Designing a minibinder against a Bacillota large polyvalent protein-associated domain

The surface covered by the binder was built mostly from loops, with a short stretch of strand and the edge of a helix, and it mixed hydrophobic side chains with charged ones. It belongs to a large polyvalent protein-associated domain-containing protein from Bacillota, of which this sequence may be a single domain.

Target: MNENAKTKLVLEYTGMDDFSCPVYKDQFGKLWKDIDLGKEPEPNLYSLSFNHIDGEPSHPIQQEYTFHPAPYQRSSYEFEYRMLSKLQSDCEYYLGYGNRSPSILCNHSVQNHIARMKELWNGFPTDQKPEWLTWEQLLQYEKVMTETGIPVKNCSD

Starting binder, a helical protein of 66 residues: MSREEEFYEALSRYVGERFEIELPPPESSEDAIRRAEEILEILEREFAGSNSYMARIIRYFLEEYR

The two are predicted to dock like this:
């Protein structure tokens, strides 16, 4: 048979490991890790020990492959997006289940936490601002989180 | 938490599991970088030619920090 049994792999990005190496899954369920962290024009794909996302890279990919729908594209602002998202979640926790305890906030301070969020947000170019957090929403967090005293109806002070 | 501290926490977890030791969390971004550089130096010394997967990852990280 002149049909080479060599199947062209179709790789779908599935996530990252703990070191931010992009991980792909082929159509047979095998995982492949880009050990160049998506920072090079061409990925450097390796199979993984025990087919686990956190497995050690074993062997370089030998098969021909293509990406579907596309290879992972690492944003220059990946860390900033992730950190800003985490800081926003901290605001929500502080205002909700955290019962306004500052313990989860940056330096245990509403002021420091909001300042860090503003710094990250302002660091994005205009066309890279996160769609999920506007400046107005950030200012609303600042306003609500900075409000002193639990409600006036409790008559403290 | 800084980018440097986040990276070092992942690195220390990997090293700790592989060598069955516990590494304390970093005290600062500068401390995280210093410890990562020390681990890289050990890997390069112990594994001649610096072909370790982890040494490769640390080098990419440190290039961004400079």
């Amino acid at each position: 048979m002149n049909e080479n049994a060599k199947t062209k792999l179709v790789l779908e990005y599935t996530g990252m490991d703990d070191f931010s190496c992009p991980v792909y899954k082929d159509q047979f369920g095998k995982l492949w890790k880009d050990i160049d962290l998506g920072k090079e024009p061409e990925p450097n794909l390796y199979s993984l020990s025990f087919n686990h996302i956190d497995g050690e890279p074993s062997h370089p990919i030998q098969q021909e492959y293509t990406f579907h729908p596309a290879p992972y594209q690492r944003s220059s602002y990946e860390f900033e997006y992730r950190m800003l998202s985490k800081l926003q979640s901290d605001c929500e926790y502080y205002l909700g289940y955290g019962n306004r305890s500052p313990s989860i906030l940056c330096n245990h301070s509403v002021q420091n936490h909001i300042a860090r969020m503003k710094e990250l947000w302002n660091g994005f170019p205009t066309d890279q601002k996160p769609e999920w957090l506007t400046w107005e929403q950030l200012l609303q967090y600042e306003k609500v989180m900075t409000e002193t005293g639990i409600p006036v109806k409790n008559c403290s002070d | 938490m800084s980018r440097e501290e986040e990276f070092y926490e992942a690195l220390s977890r990997y090293v700790g599991e592989r060598f069955e030791i516990e590494l304390p969390p970093p005290e600062s971004s500068e401390d995280a970088i210093r410890r990562a550089e020390e681990i890289l130096e050990i890997l390069e010394r112990e594994f001649a030619g610096s072909n370790s997967y982890m040494a490769r990852i640390i080098r990419y990280f440190l290039e961004e920090y400079r």

Nothing was measured: all structures and effects on binding are computed predictions. Each trial edited the best design so far, called the parent. Edits always name binder residues.

Trial 1 made F7V in helix 1. The starting design could not be placed reliably on the target, so F7 had no known partner. The variant ranked lower. It could not be placed either, leaving no contacts to explain the result.

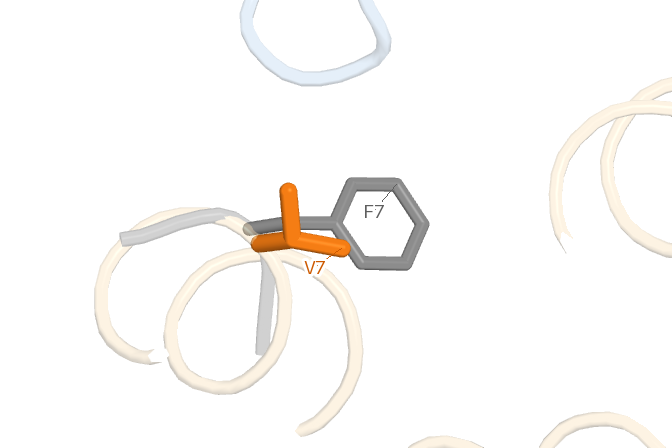
The F7V site, with no target residue near enough to draw; close-ups show old side chains in gray, new ones in orange and target residues in blue. In every panel, a dashed line is a polar contact in that particular model; the description keeps to bonds found in a majority of the models.

Trial 2 combined R13V in helix 1 with I57V and E64R in helix 3, all at positions without assignable contacts. The combination underperformed in silico. Its placement stayed uncertain, and no single edit could be blamed.

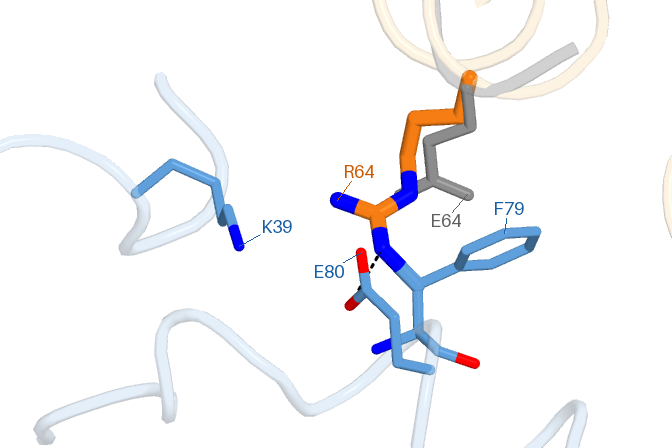
E64R, with target K39, F79 and E80.

Trial 3 paired M1K at the N-terminus with E64S, again with no known partners for the old residues. Predicted affinity fell, and no dependable binding mode emerged to show why.

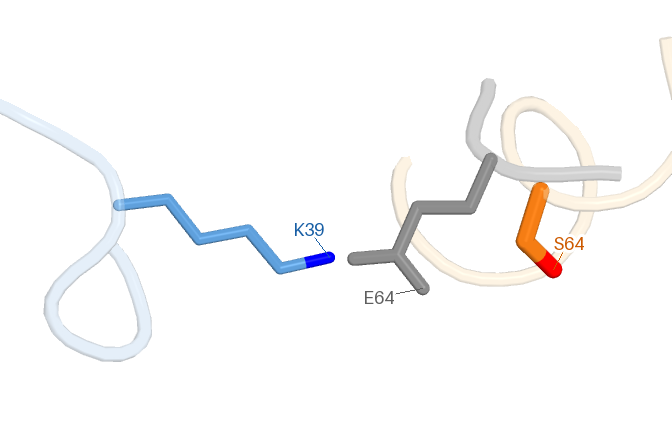
E64S, with target K39.

Trial 4, R56F, exchanged a positive side chain in helix 3, its contacts still unknown, for an aromatic ring. The edit was predicted to be harmful, and the complex remained undefined.

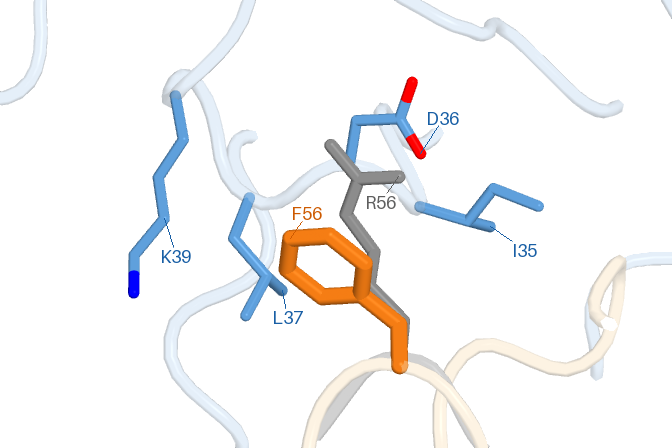
R56F, with target I35, D36, L37 and K39.

Trial 5 introduced I57Y and Y60M in helix 3, where neither old residue could be assigned a partner. The pair ranked lower, without a trustworthy structure to interpret. The starting design remained the parent.

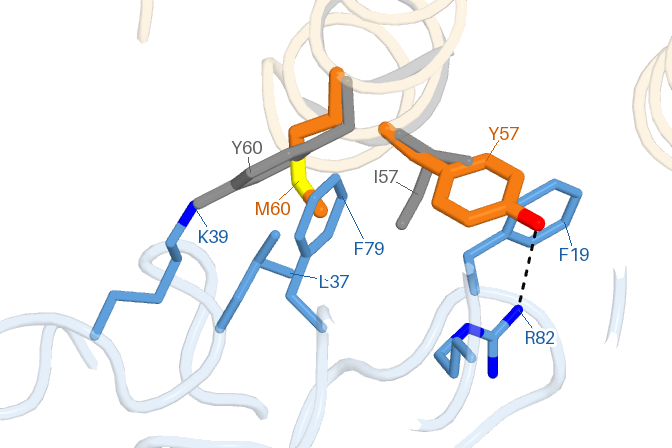
Y60M and I57Y, with target F19, L37, K39, F79 and R82.

Trial 6 replaced two helix 3 tyrosines of unknown contacts through Y53E and Y60R. Predicted affinity rose sharply, and the binder now settled into a defined position. Its E53 lay against target I35, Y46 and P57. Its R60 ran along target D36, L37 and K39, forming salt bridges with D36 and E40 and a hydrogen bond to the K39 backbone, though close to that lysine's positive charge. Arginine plausibly suited this acidic loop by combining reach, charge and hydrogen-bond donors, but the edits were not tested separately. Both were carried forward.

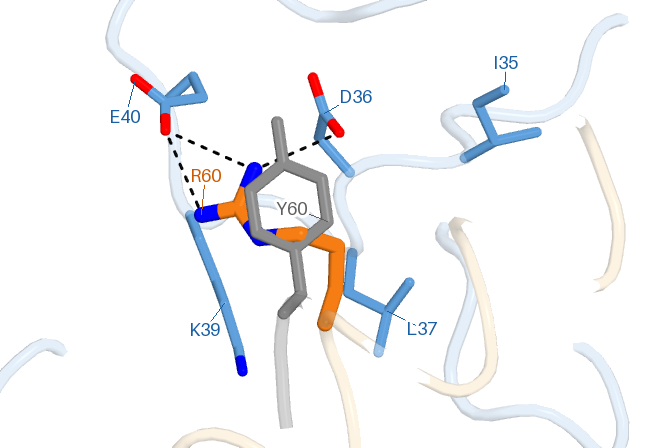
Y60R, with target I35, D36, L37, K39 and E40.

Trial 7 made R18K, E63R and E64L. In the parent, R18 formed a salt bridge with target E56, both glutamates paired with target K39, and E64 also reached target R74. The variant ranked far lower and lost its defined placement. Since lysine preserved the charge at position 18, the likelier cause was removing two acids from a basic patch and putting an arginine in place of one.

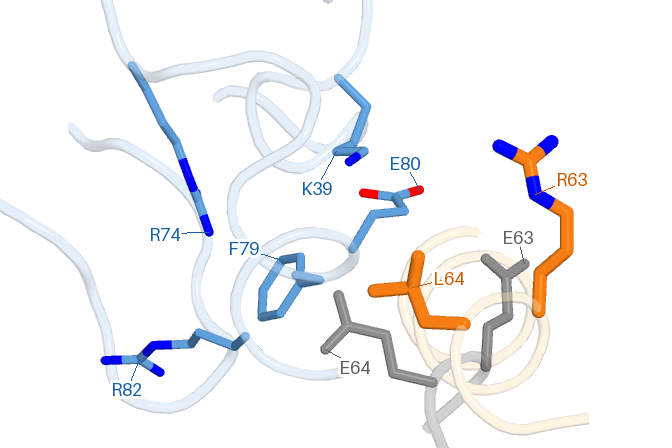
E64L and E63R, with target K39, R74, F79, E80 and R82.

Trial 8, R56P, replaced an arginine that rested on target I35 and formed a salt bridge with target D36. It was predicted to be very harmful. The proline made no lasting contact, and although binder I58 picked up target F19, binder R60 lost its packing against target K39 and binder E63 its salt bridge there. Proline lacks a backbone amide hydrogen, so it probably disturbed helix 3 as well as removing the arginine's interactions.

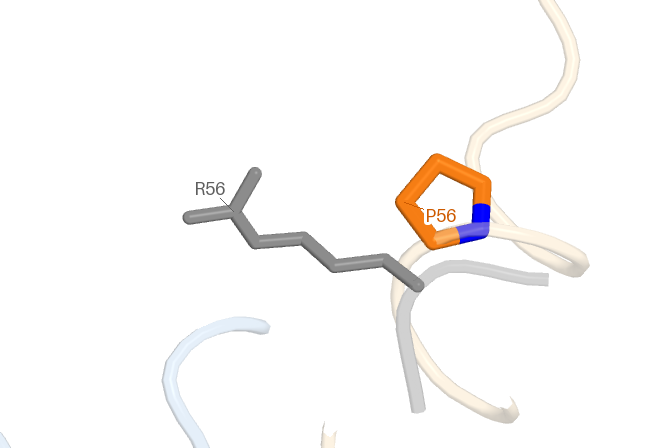
The R56P site, with no target residue near enough to draw.

Trial 9 brought together F7N and R13Q in helix 1. F7 had packed against target F19, and R13 had paired with target D18. Predicted affinity fell steeply, and the binder could no longer be placed reliably. Giving up aromatic packing and a salt bridge on the same target loop was the likely cause, with each edit's share unknown.

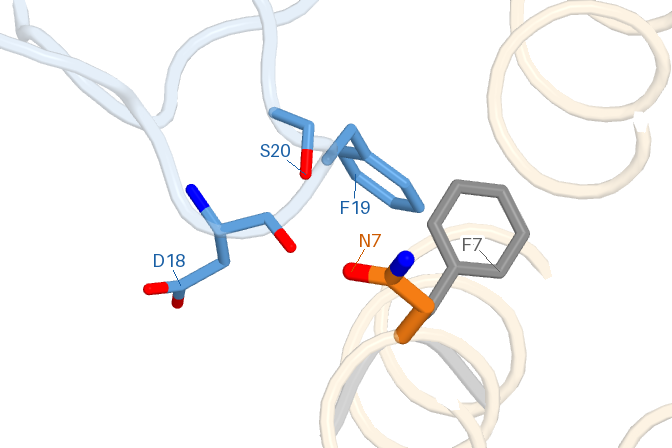
F7N, with target D18, F19 and S20.

Trial 10, E4D, shortened an acidic side chain in helix 1 that only grazed target R82. The variant underperformed badly in silico, and its position on the target became uncertain. So marginal a contact did not explain so large an effect.

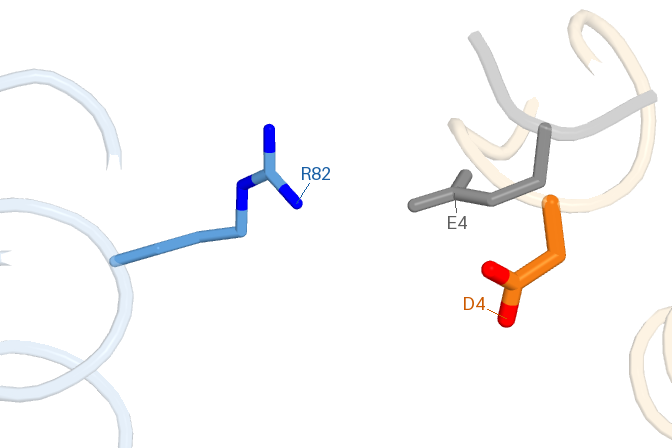
E4D, with target R82.

Trial 11, Y14W, enlarged a helix 1 aromatic that lay against target E56. The edit was predicted to be helpful. Tryptophan kept the packing and added a hydrogen bond to E56, while binder R60 no longer sat close to the like charge of target K39. The indole probably suited the glutamate because it could both cover the side chain and donate a hydrogen bond. This variant became the parent.

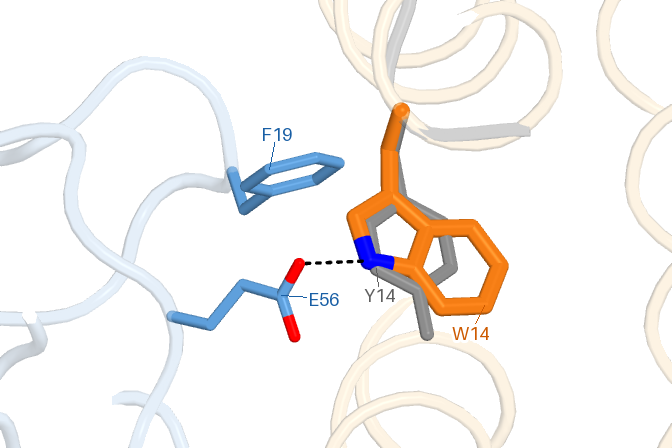
Y14W, with target F19 and E56.

Trial 12 made E20G in a binder loop, where the glutamate had no persistent target contact. Predicted affinity was essentially unchanged. Glycine made no such contact either, as expected of a position outside the interface, and the parent stayed.

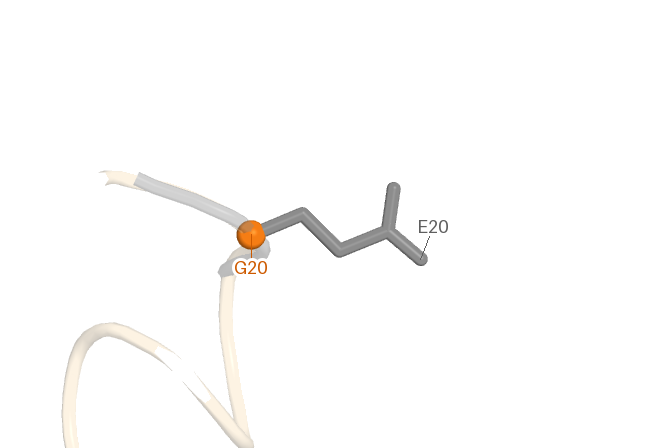
The E20G site, with no target residue near enough to draw.

Trial 13 joined M1P with R56H. M1 had no regular partner, whereas R56 engaged target I35 and D36. The pair was predicted to be harmless but was not adopted. Proline stayed clear of the target, and histidine kept the I35 packing while replacing the D36 salt bridge with a hydrogen bond, apparently an adequate substitute. Binder R3 lost a hydrogen bond to target S20, and binder E53 its contact with target I35.

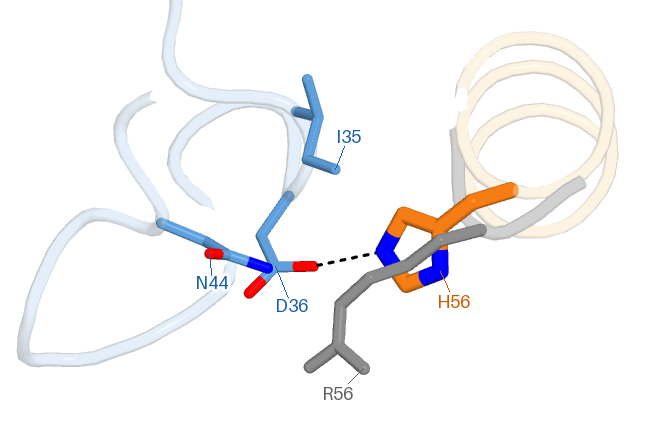
R56H, with target I35, D36 and N44.

Trial 14, A10P, changed a small helix 1 residue tucked against target D18 and F19. The variant ranked lower. Proline kept those contacts, and binder R3 and E6 gained packing against target F79 and M83, respectively. However, R3 lost its hydrogen bond to target S20, and binder F61 came away from target L37. A proline within the helix may have distorted it and shifted the fit.

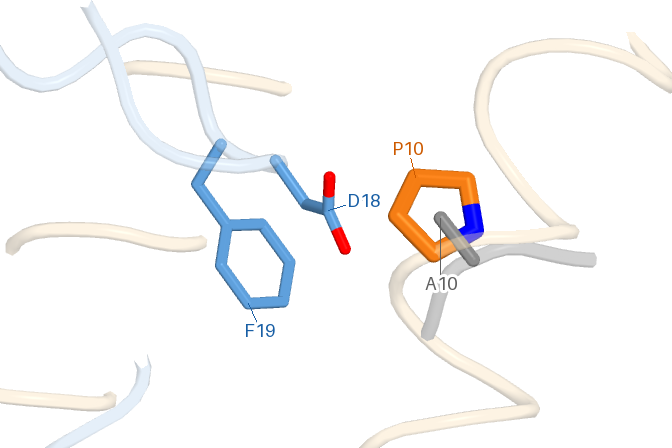
A10P, with target D18 and F19.

Trial 15 tested R56H alone, again replacing the arginine on target I35 and D36. It ranked about level with the parent, which was retained. Histidine once more packed on I35 and hydrogen-bonded to D36, while binder E53 lost touch with I35. A full salt bridge therefore seemed dispensable here when packing and a polar contact remained.

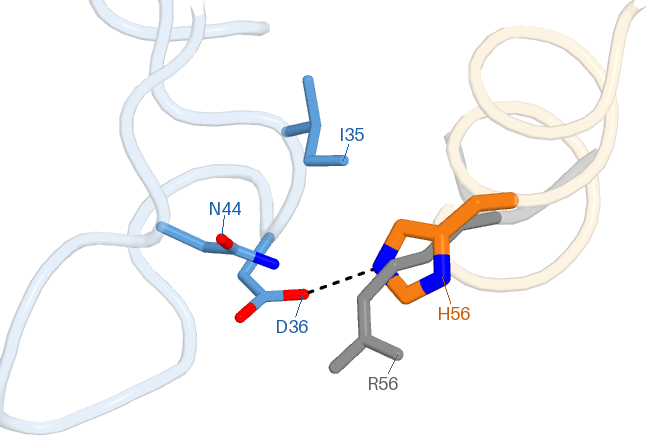
R56H, with target I35, D36 and N44.

Trial 16 made E4P, G16R and R18K in helix 1. In this parent E4 and G16 had no consistent target contact, and R18 paired with target E56. The variant outperformed the parent in silico, and all three edits were kept. P4 and R16 stayed off the target, while K18 held the salt bridge and also packed against E56. Binder E64 gained packing on target K39, although binder R60 again approached that lysine's charge. The closer fit at E56 may have helped, as may replacing a flexible helical glycine, but neither was isolated. The result also suggested that the edits at 63 and 64, rather than R18K, had caused the loss in trial 7.

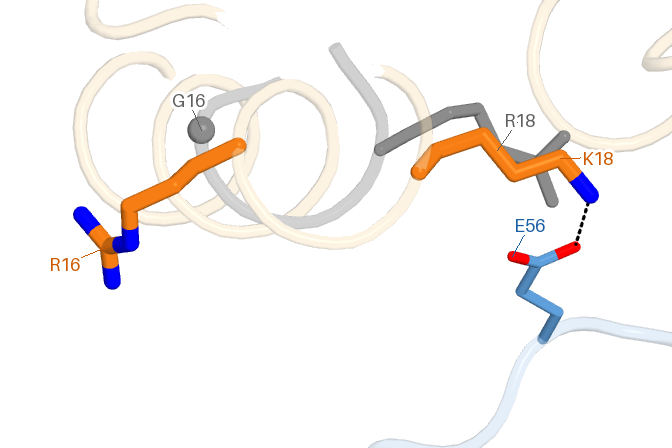
R18K and G16R, with target E56.

Trial 17 combined E20G and E22D, at loop glutamates that did not engage the target. Predicted affinity hardly moved. The replacements also stayed out of the interface, which probably explained the tolerance, and the parent was unchanged.

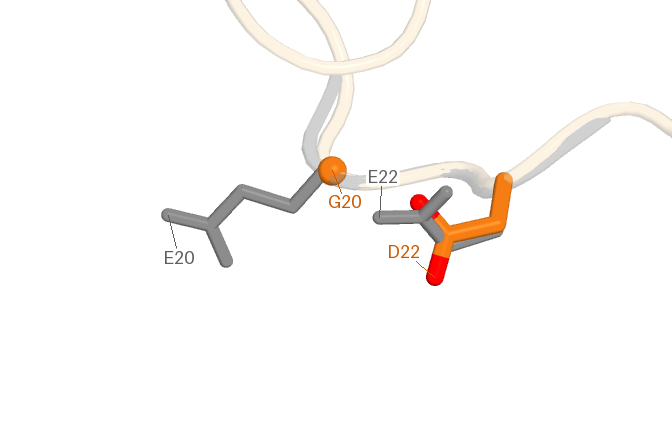
The E20G and E22D sites, with no target residue near enough to draw.

Trial 18, I57F, altered a helix 3 isoleucine nestled among target F19, C21, I35, L37 and P57. The variant ranked far lower, and no reliable binding mode survived. The rigid, larger ring probably could not fit the hydrophobic hollow that isoleucine had filled.

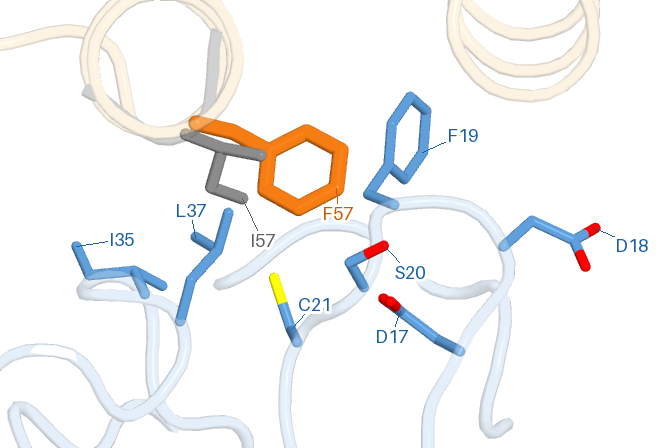
I57F, with target D17, D18, F19, S20, C21, I35 and L37.

The best design overall came from trial 16 and carried E4P, Y14W, G16R, R18K, Y53E and Y60R. It ranked far higher than the start, with a confidently predicted interface.

Final binder: MSRPEEFYEALSRWVREKFEIELPPPESSEDAIRRAEEILEILEREFAGSNSEMARIIRRFLEEYR

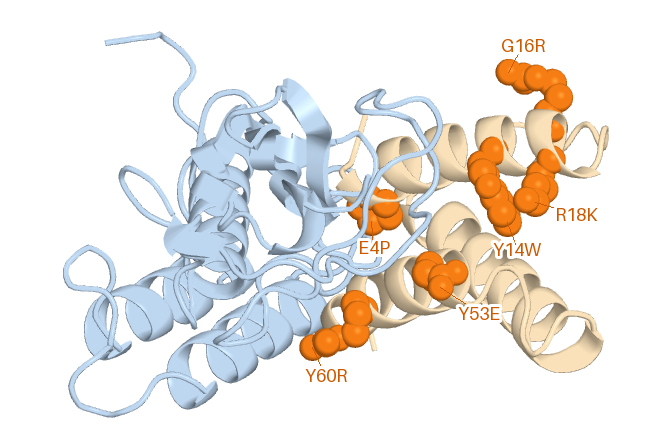
The final complex, with the target in pale blue, the binder in pale orange and side chains that differ from the start as orange spheres.

The predictions favored a hydrophobic center ringed by complementary charges. At the center, binder position 57 was best served by isoleucine, with binder F7, A10, L11 and M54 against target F19 and binder F61 against target L37. On the acidic parts of the rim, the preferred design offered R60 to target D36 and E40, R13 to target D18, and a hydrogen-bonding tryptophan at 14 with lysine at 18 to target E56. Binder position 56 accepted arginine or histidine beside target I35 and D36, and binder E53 lay across target I35, Y46 and P57. The basic patch of target K39 and R74 appeared to want acids at binder positions 63 and 64. Several of these preferences rested on grouped edits or modelled contacts alone.

The predictions argued against an aromatic ring at binder position 57, proline at the helical contact positions 10 and 56, stripping the acids at 63 and 64, and giving up F7 and R13 together. Aspartate at 4 was also disfavored, for no evident reason, although proline was accepted there alongside other edits. Binder loop positions 20 and 22 tolerated the changes tried but offered no predicted gain.